# Fitting a nanobody to a Barnesiella acyl carrier protein

A glutamate, the middle one of three in a row, sits on a helix of the target, an acyl carrier protein from Barnesiella. Methionines and aromatic residues lie nearby, so a binder meets both acidic and nonpolar surface.

Target sequence: MEENRFVQLVAGMLYRTDRDSVTPETRYKGLKEWNFLFEVSLAMMLEEEYHVEVTPEDFSSTGTLDELFRRVCAPRLVNKD

Starting nanobody: DVQLVESGGGLVQPGGSLRLSCAASGFTSSLKIMGWFRQAPGKEREFIGAITTRSGSTYYAISERGRFTISRDNSKNTLYLQMNSLRPEDTAVYYCAATDRYLFDPEIAELWDYWGQGTLVTVSS

This is the structural model for those sequences.
Amino acid sequence: MEENRFVQLVAGMLYRTDRDSVTPETRYKGLKEWNFLFEVSLAMMLEEEYHVEVTPEDFSSTGTLDELFRRVCAPRLVNKD
Amino acid sequence: DVQLVESGGGLVQPGGSLRLSCAASGFTSSLKIMGWFRQAPGKEREFIGAITTRSGSTYYAISERGRFTISRDNSKNTLYLQMNSLRPEDTAVYYCAATDRYLFDPEIAELWDYWGQGTLVTVSS
């Protein structure tokens, strides 16, 4: 599933958080690794892997990984359920 | 496994330029980002910048002031660091690094998977 792959890619970015604890419901701004640079790194990953443009509003408007994925990637990913 | 070999280091006068190369070999198709670090005597490794392996987007440490440029060739097996307007403070061992994952903070050297042996750059009159 495309969202599951996104969650796995985010989990792979982490060092201080158990990767198995990361789910679509994870509040990514509450991760131990969260800082200004993590937001930049998330944008880089999304743009590189999904070929999308990411804006600061995308981060300010979302709290969970599921919300972020659906806001940024879902318009390009139909029929994934 | 991935192997990284830096080259191009040497002695250069202040104000000079130098181009470093990093040849990547082995299982390179899984790499997501490549980058450059440096380590001056008695200091920790310092991040210089990184480049993504698909699109070639670059990110530079906030401390860099546009004197250094990171690029990859079209074959995507060689990473470059162009250094201009070199200063004695740039004297360091320069390291190529790579990883098969995105990192929450690419400036943290401990998080990178693969490293070269380094190439010495000396900036002195």
């Amino acid at each position: 599933m495309e969202e599951n792959r996104f969650v796995q890619l985010v989990a792979g970015m982490l060092y201080r958080t158990d990767r198995d604890s990361v789910t679509p419901e994870t509040r990514y701004k509450g991760l131990k690794e969260w800082n200004f640079l993590f937001e930049v790194s998330l944008a880089m990953m999304l743009e590189e892997e999904y070929h999308v443009e990411v804006t600061p509003e995308d981060f300010s408007s979302t709290g969970t990984l599921d919300e972020l994925f659906r806001r940024v990637c879902a318009p390009r990913l139909v029929n994934k359920d | 496994d991935v192997q990284l070999v830096e080259s191009g280091g040497g002695l250069v006068q202040p104000g000079g330029s130098l181009r470093l190369s990093c040849a990547a070999s082995g299982f390179t198709s899984s790499l997501k980002i490549m980058g450059w670090f440096r380590q001056a005597p008695g200091k920790e490794r310092e991040f210089i910048g990184a480049i993504t392996t698909r699109s070639g987007s670059t990110y530079y440490a906030i401390s860099e002031r546009g004197r250094f440029t990171i690029s990859r060739d079209n074959s995507k097996n060689t990473l470059y660091l162009q250094m201009n307007s070199l200063r004695p403070e740039d004297t360091a061992v320069y390291y190529c690094a790579a990883t098969d994952r995105y990192l929450f903070d690419p400036e943290i050297a401990e998080l990178w998977d693969y490293w070269g042996q380094g190439t010495l750059v000396t900036v002195s009159s």

The structures and binding effects described here are computed, and none is measured. Numbering runs sequentially along each chain and follows no antibody scheme. Residues belong to the binder unless marked as the target's.

In the starting model, T52, R54 and S55 of CDR2 hydrogen-bond to target E48, and K32 of CDR1 forms a salt bridge with target E49. CDR3 lays the rings of Y102 and F104 against the site. Each mutant is made from and compared with the baseline, the best design so far.

## 1. Y59F and L111W

Does the Y59F, L111W mutant bind the target more tightly than the baseline does?

Prediction: No, far less tightly. In the baseline, Y59 of CDR2 rests on target M44, and L111 of CDR3 on target Y15. The mutant cannot be placed reliably, so the missing hydroxyl and the bulkier tryptophan both remain possible causes.

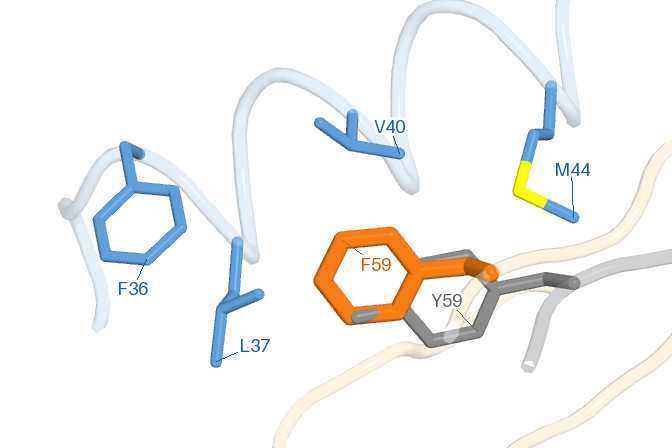
Y59F, with the old side chain in gray, the new one in orange, and target F36, L37, V40 and M44 in blue. Only one of the repeated predictions is pictured each time, with dashes for its possible hydrogen bonds; a bond that most other predictions lack is treated as absent in the text.

## 2. T52S and T53V

Do T52S and T53V make this nanobody a better binder?

Prediction: No, a much worse one. T52 packs against target E48 as well as hydrogen-bonding to it, while T53 only grazes it. Serine removes a methyl group and valine replaces a hydroxyl with one, but without a dependable model of the complex their effects stay unclear.

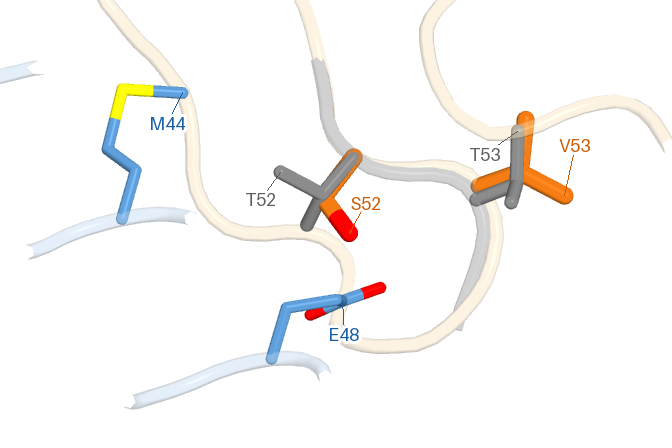
T52S and T53V laid onto the baseline pose, beside target M44 and E48.

## 3. Y59N and F104N

Do Y59N and F104N give better affinity than the baseline has?

Prediction: No, far poorer affinity. Y59 covers target M44, and F104 lies against target M13, Y15, R16, E33 and F38. No convincing binding mode emerges. Polar asparagines may be poor partners for the surfaces these rings cover.

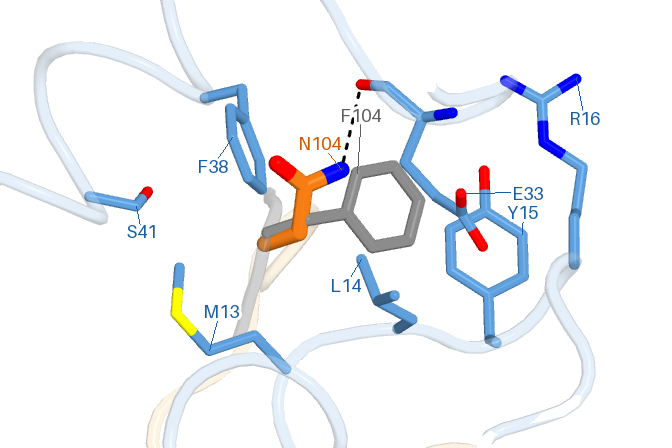
F104N among target M13, Y15, R16, E33 and F38.

## 4. I108L and E110S

Would you expect I108L and E110S to help the binder engage the target?

Prediction: No, engagement seems unaffected, and the baseline stays. In CDR3, I108 only brushes target R16, and L108 has no lasting contact. Neither glutamate nor serine at 110 holds on to the target. The hydrogen bond from the F104 backbone to target S41 disappears at little apparent cost.

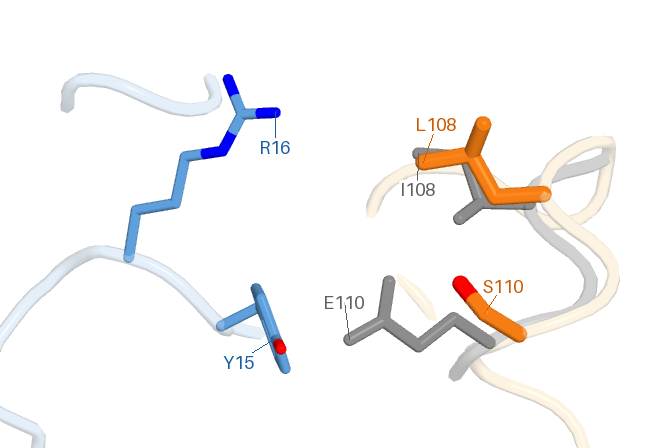
I108L and E110S, with target Y15 and R16.

## 5. D105N and P106L

If the D105N, P106L mutant were made, would it lose grip on the target?

Prediction: No, its grip would tighten. In CDR3, D105 skims target N35, L37 and S41, whereas N105 settles against target L37. P106 grazes target S41, and L106 extends that light touch to target V40 and M44.

Elsewhere, T53 and S57 gain hydrogen bonds to target E48 and E47 respectively, and Y59 reaches target L37, although F104 loses contacts with target M13 and S41. Removing a charge beside a leucine may help, but neither substitution is tested alone. Both enter the baseline.

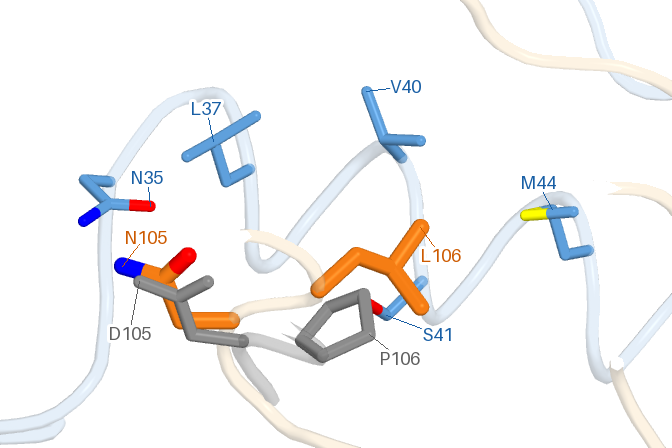
D105N and P106L, with target N35, L37, V40, S41 and M44.

## 6. Y102A and N105W

How does binding shift, if at all, with Y102A and N105W?

Prediction: It shifts sharply downward. Y102 spans target M13, M45, E48 and E49 and hydrogen-bonds to the last, which alanine cannot do. Tryptophan also adds bulk where N105 meets target L37. The mutant has no reliable placement, and either a cavity or crowding could be responsible.

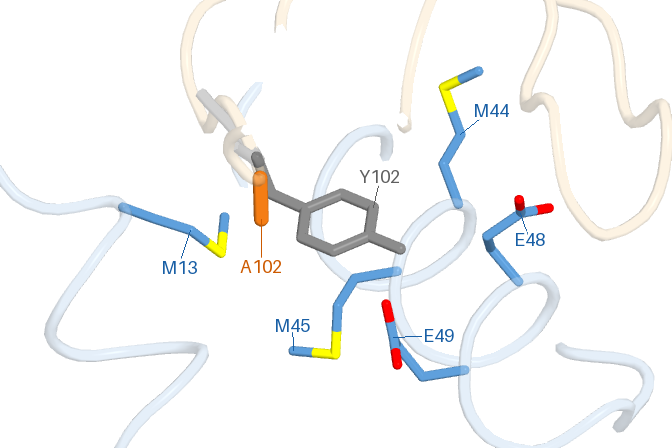
Y102A laid onto the baseline pose, among target M13, M44, M45, E48 and E49.

## 7. T53V and S55R

Does the T53V, S55R mutant bind more tightly than the baseline does?

Prediction: Yes, more tightly. Both positions give up side-chain hydrogen bonds to target E48. R55 keeps its backbone bond to that residue, packs along target E48 and H51, and hydrogen-bonds to the backbone of target E47. L106 now rests on target M44.

A long, positive side chain plausibly suits this acidic stretch, though the share due to V53 is unknown. Both substitutions are carried forward.

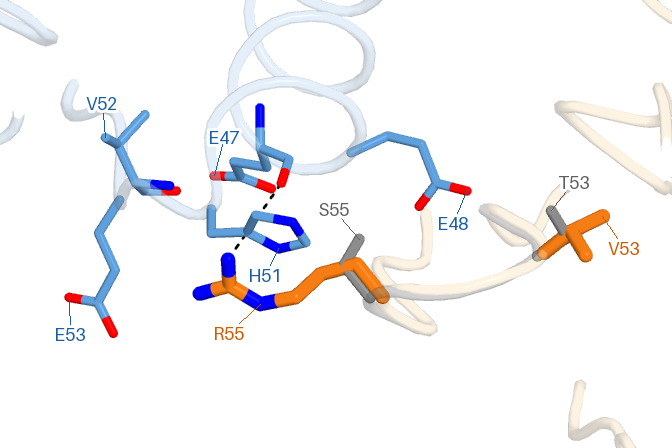
S55R and T53V, with target E47, E48, H51, V52 and E53.

## 8. T52I, Y59N and F104R

Do T52I, Y59N and F104R make a better binder?

Prediction: No, a far worse one. Isoleucine lacks the hydroxyl that T52 offers target E48. Asparagine removes the ring lying on target L37 and V40, and arginine brings charge where F104 meets target Y15, E33 and F38. The modelled complex is too uncertain to show which matters most.

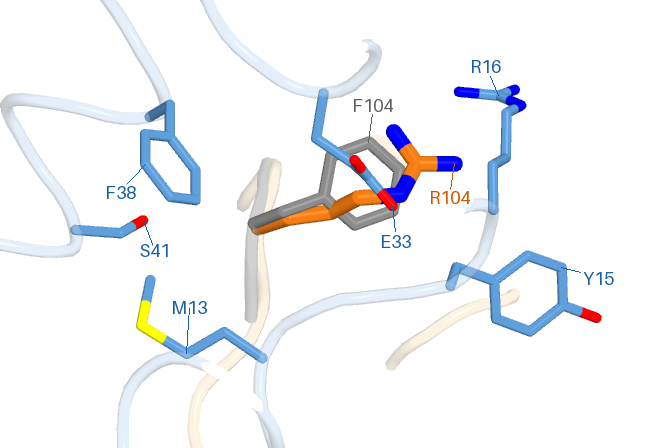
F104R laid onto the baseline pose, near target Y15, R16, E33 and F38.

## 9. K32R, R101D and L106F

Do K32R, R101D and L106F improve on the baseline's affinity?

Prediction: No, affinity is poorer. R32 keeps the salt bridge to target E49 but approaches the like charge of target R5. In CDR3, D101 loses the faint contact of R101 with target G12. F106 broadens the packing from target M44 to include target V40 and S41. Unfavorable charges may outweigh that extra coverage.

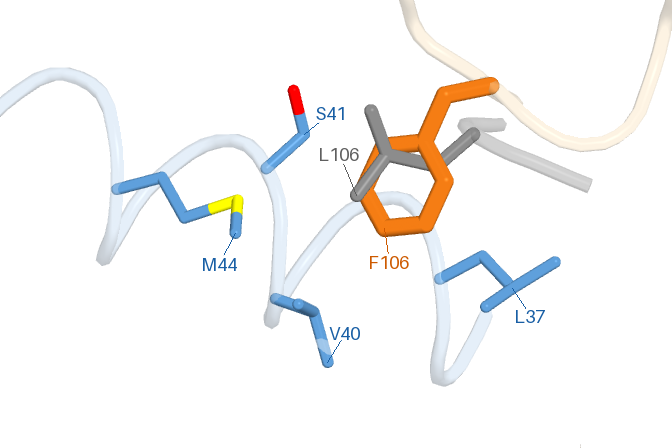
L106F beside target L37, V40, S41 and M44.

## 10. I51Y, Y102F and F104Y

Would you expect I51Y, Y102F and F104Y to help engagement?

Prediction: No, they should hinder it. In CDR2, Y51 loses the slight touch of I51 on target M44. F102 preserves the ring's packing but cannot hydrogen-bond to target E49. Y104 packs as before and adds backbone bonds with target M13 and F38. The lost bond is one possible cost, but these mixed changes do not single out a cause.

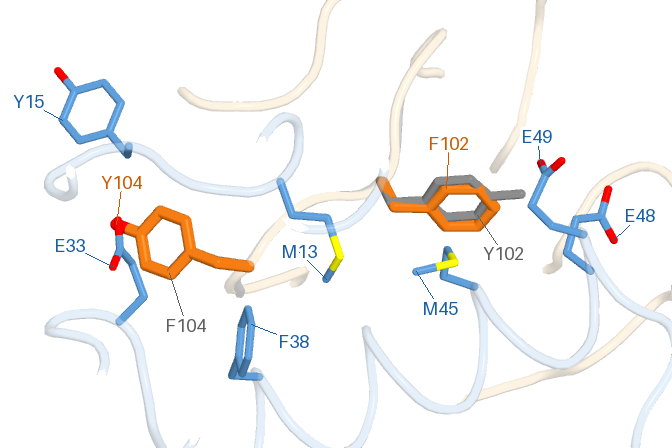
F104Y and Y102F, with target M13, Y15, F38, M45 and E49.

## 11. L103I, F104G and W112Y

Would a mutant carrying L103I, F104G and W112Y lose grip on the target?

Prediction: No, its grip would tighten. I103 retains the backbone hydrogen bond to target S41, and position 112, also in CDR3, makes no stable contact before or after. G104 gives up packing against target Y15, E33 and F38, and bonds backbone to backbone with target M13.

The V53 backbone also gains a bond to target E48, and Y59 reaches target F36. Glycine may let the loop seat more comfortably, although its effect is not isolated. All three substitutions join the baseline.

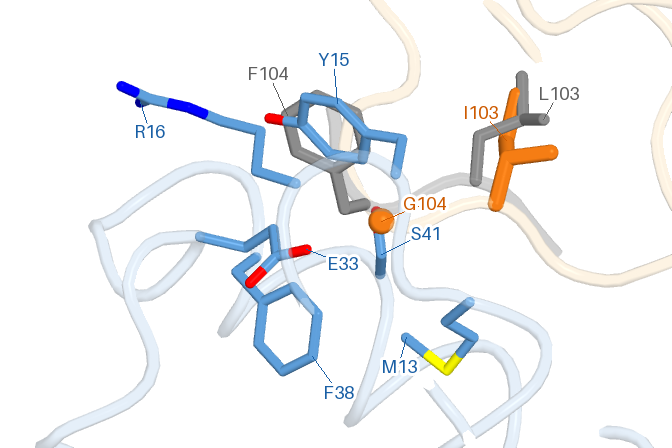
F104G and L103I, with target M13, Y15, E33, F38 and S41.

## 12. R55E and G104L

Can you tell how binding shifts, if at all, with R55E and G104L?

Prediction: It shifts far downward. R55 lies along target E47 and E48 and bonds to the backbone of target V52, so a glutamate here probably meets repulsion. Leucine adds bulk where G104 bonds to target M13. There is no trustworthy pose against which to check either explanation.

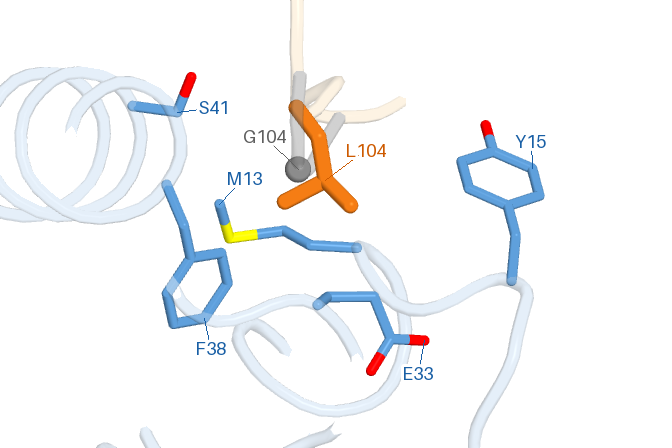
G104L near target M13, Y15, E33, F38 and S41.

## 13. R55K and G104L

Does the R55K, G104L mutant bind more tightly than the baseline does?

Prediction: No, much less tightly. K55 preserves the positive charge and most of arginine's contacts, apart from packing on target E48. L104 presses against target Y15, E33 and F38 and trades the backbone bond with target M13 for one to target S41.

Meanwhile, N105 and I108 lose their packing on target Y15. This suggests that a side chain at 104 displaces its neighbors, though lysine may also contribute.

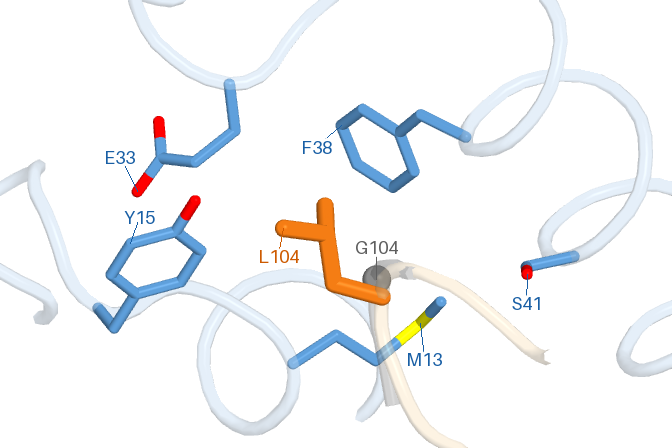
G104L, with target M13, Y15, E33, F38 and S41.

## 14. T52K and N105I

Do T52K and N105I make this nanobody a better binder?

Prediction: No, a much worse one. The compact T52 fits against target M44 and E48, and N105 against target Y15 and L37. Lysine may be too long despite its complementary charge, and branched isoleucine may strain the loop. Both ideas are tentative because no clear binding mode is found.

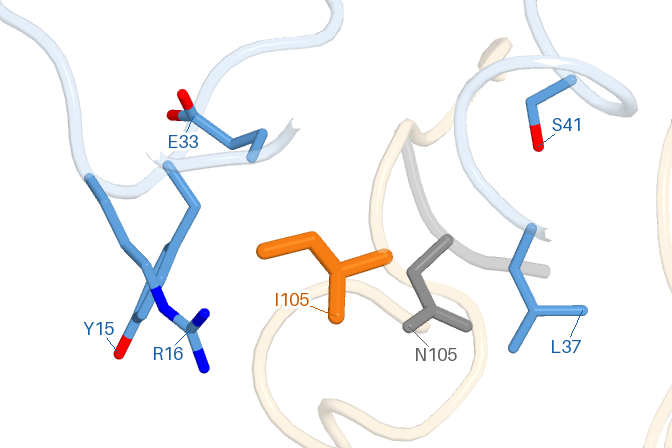
N105I among target Y15, R16, E33, L37 and S41.

## 15. G104E and L106I

Do G104E and L106I give better affinity than the baseline has?

Prediction: No, poorer affinity. E104 keeps the backbone bond with target M13, packs on target Y15 and F38, and forms a salt bridge with target R16, but sits near the negative target E33. I106 stays on target M44 and adds a backbone bond to target S41. N105 and I108 again leave target Y15, which together with the repulsion may outweigh the gains.

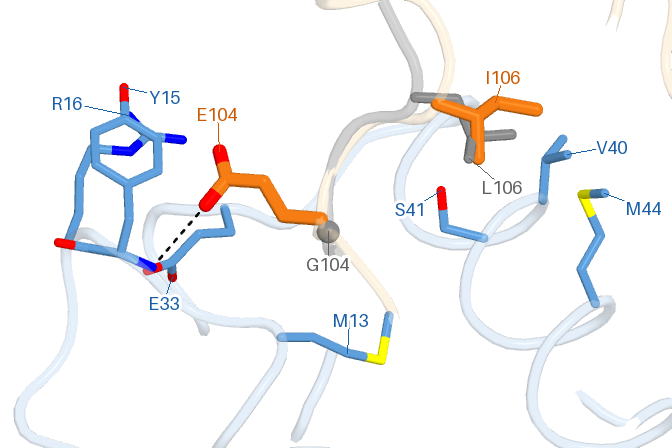
G104E and L106I, with target M13, Y15, R16, E33, S41 and M44.

## 16. R54L, R55Y and Y102F

Would you expect R54L, R55Y and Y102F to help the binder engage?

Prediction: No, engagement seems about the same, so the baseline is kept. L54 and Y55 maintain their packing and backbone bonds with target E48, while the arginines' contacts with target H51 and V52 vanish. F102 packs like tyrosine without bonding to target E49, and S57 gains contact with target M44. Backbone bonds and packing may matter more here than charge or the hydroxyl, unless opposing effects cancel.

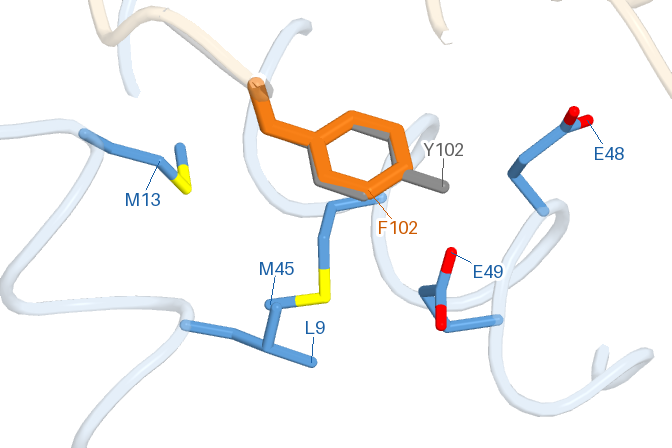
Y102F among target L9, M13, M45, E48 and E49.

## 17. T52K, T58Y and N105S

If the T52K, T58Y, N105S mutant were made, would it lose grip?

Prediction: Yes, its grip would loosen greatly. K52 replaces threonine's hydrogen bond with salt bridges to target E47 and E48. However, the V53 and R54 backbones let go of target E48, and K32 loses target E49. Y58 in CDR2 drops a faint contact with target M44, and S105 gives up the packing on target Y15 and L37. The new ion pairs seem to come at the expense of the surrounding network.

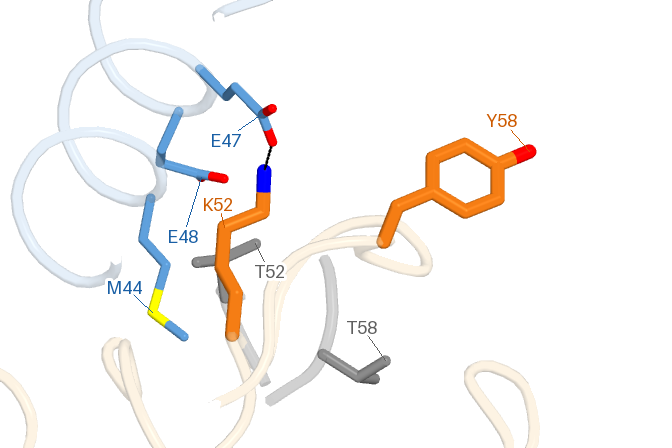
T52K and T58Y, with target M44, E47 and E48.

## 18. T52S and G104F

Which way does binding shift, if at all, with T52S and G104F?

Prediction: It shifts steeply downward. S52 still touches target M44 and hydrogen-bonds to target E48, but no longer packs on the latter. The restored F104 covers target Y15, E33 and F38, while N105 and I108 lose target Y15 and Y59 loses target F36. Crowding at 104 is again plausible, though T52S also appears in the poorly performing mutant 2.

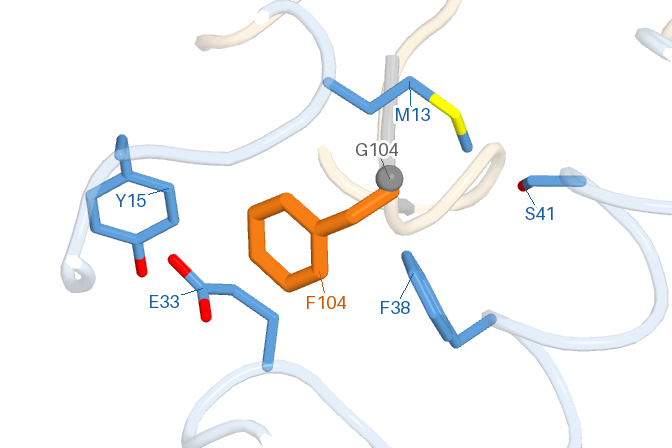
G104F beside target M13, Y15, E33, F38 and S41.

## What this target wants from a binder

The best design is mutant 11, which carries T53V, S55R, L103I, F104G, D105N, P106L and W112Y. It is predicted to bind far better than the start, with a confidently modelled interface.

Final sequence: DVQLVESGGGLVQPGGSLRLSCAASGFTSSLKIMGWFRQAPGKEREFIGAITVRRGSTYYAISERGRFTISRDNSKNTLYLQMNSLRPEDTAVYYCAATDRYIGNLEIAELYDYWGQGTLVTVSS

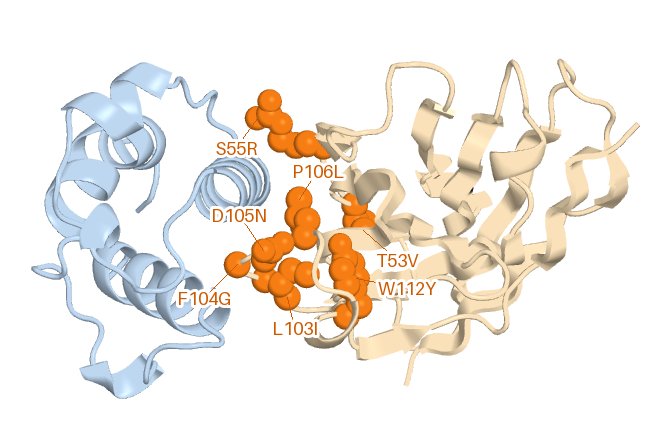
The final complex, with the target in pale blue, the binder in pale orange and the side chains that differ from the start as orange spheres.

Every mutant combines substitutions, so preferences at single positions are inferences. On the acidic side, the predictions favor a CDR2 that holds target E48 through the backbone of positions 53 to 55 and a compact threonine at 52. S57 bonds to target E47, and K32 pairs with target E49. Arginines suit 54 and 55, although leucine and tyrosine there are tolerated in combination with Y102F.

On the nonpolar side, the predictions favor tyrosine at 59 against target F36, L37 and V40, an aromatic ring at 102 over target M13 and M45, and leucine at 106 on target M44. The backbones of I103 and G104 bond to target S41 and M13 respectively. Glycine at 104 appears to leave room for N105 and I108 to join L111 on target Y15.

The predictions disfavor combinations that remove the ring at 59 or 102, replace T52, put an acid at 55, place a bulky hydrophobic residue at 105, or return a large side chain to 104. Added salt bridges or packing bring no predicted benefit in the mutants that also lose the backbone bonds to target E48 or the loop's packing on target Y15.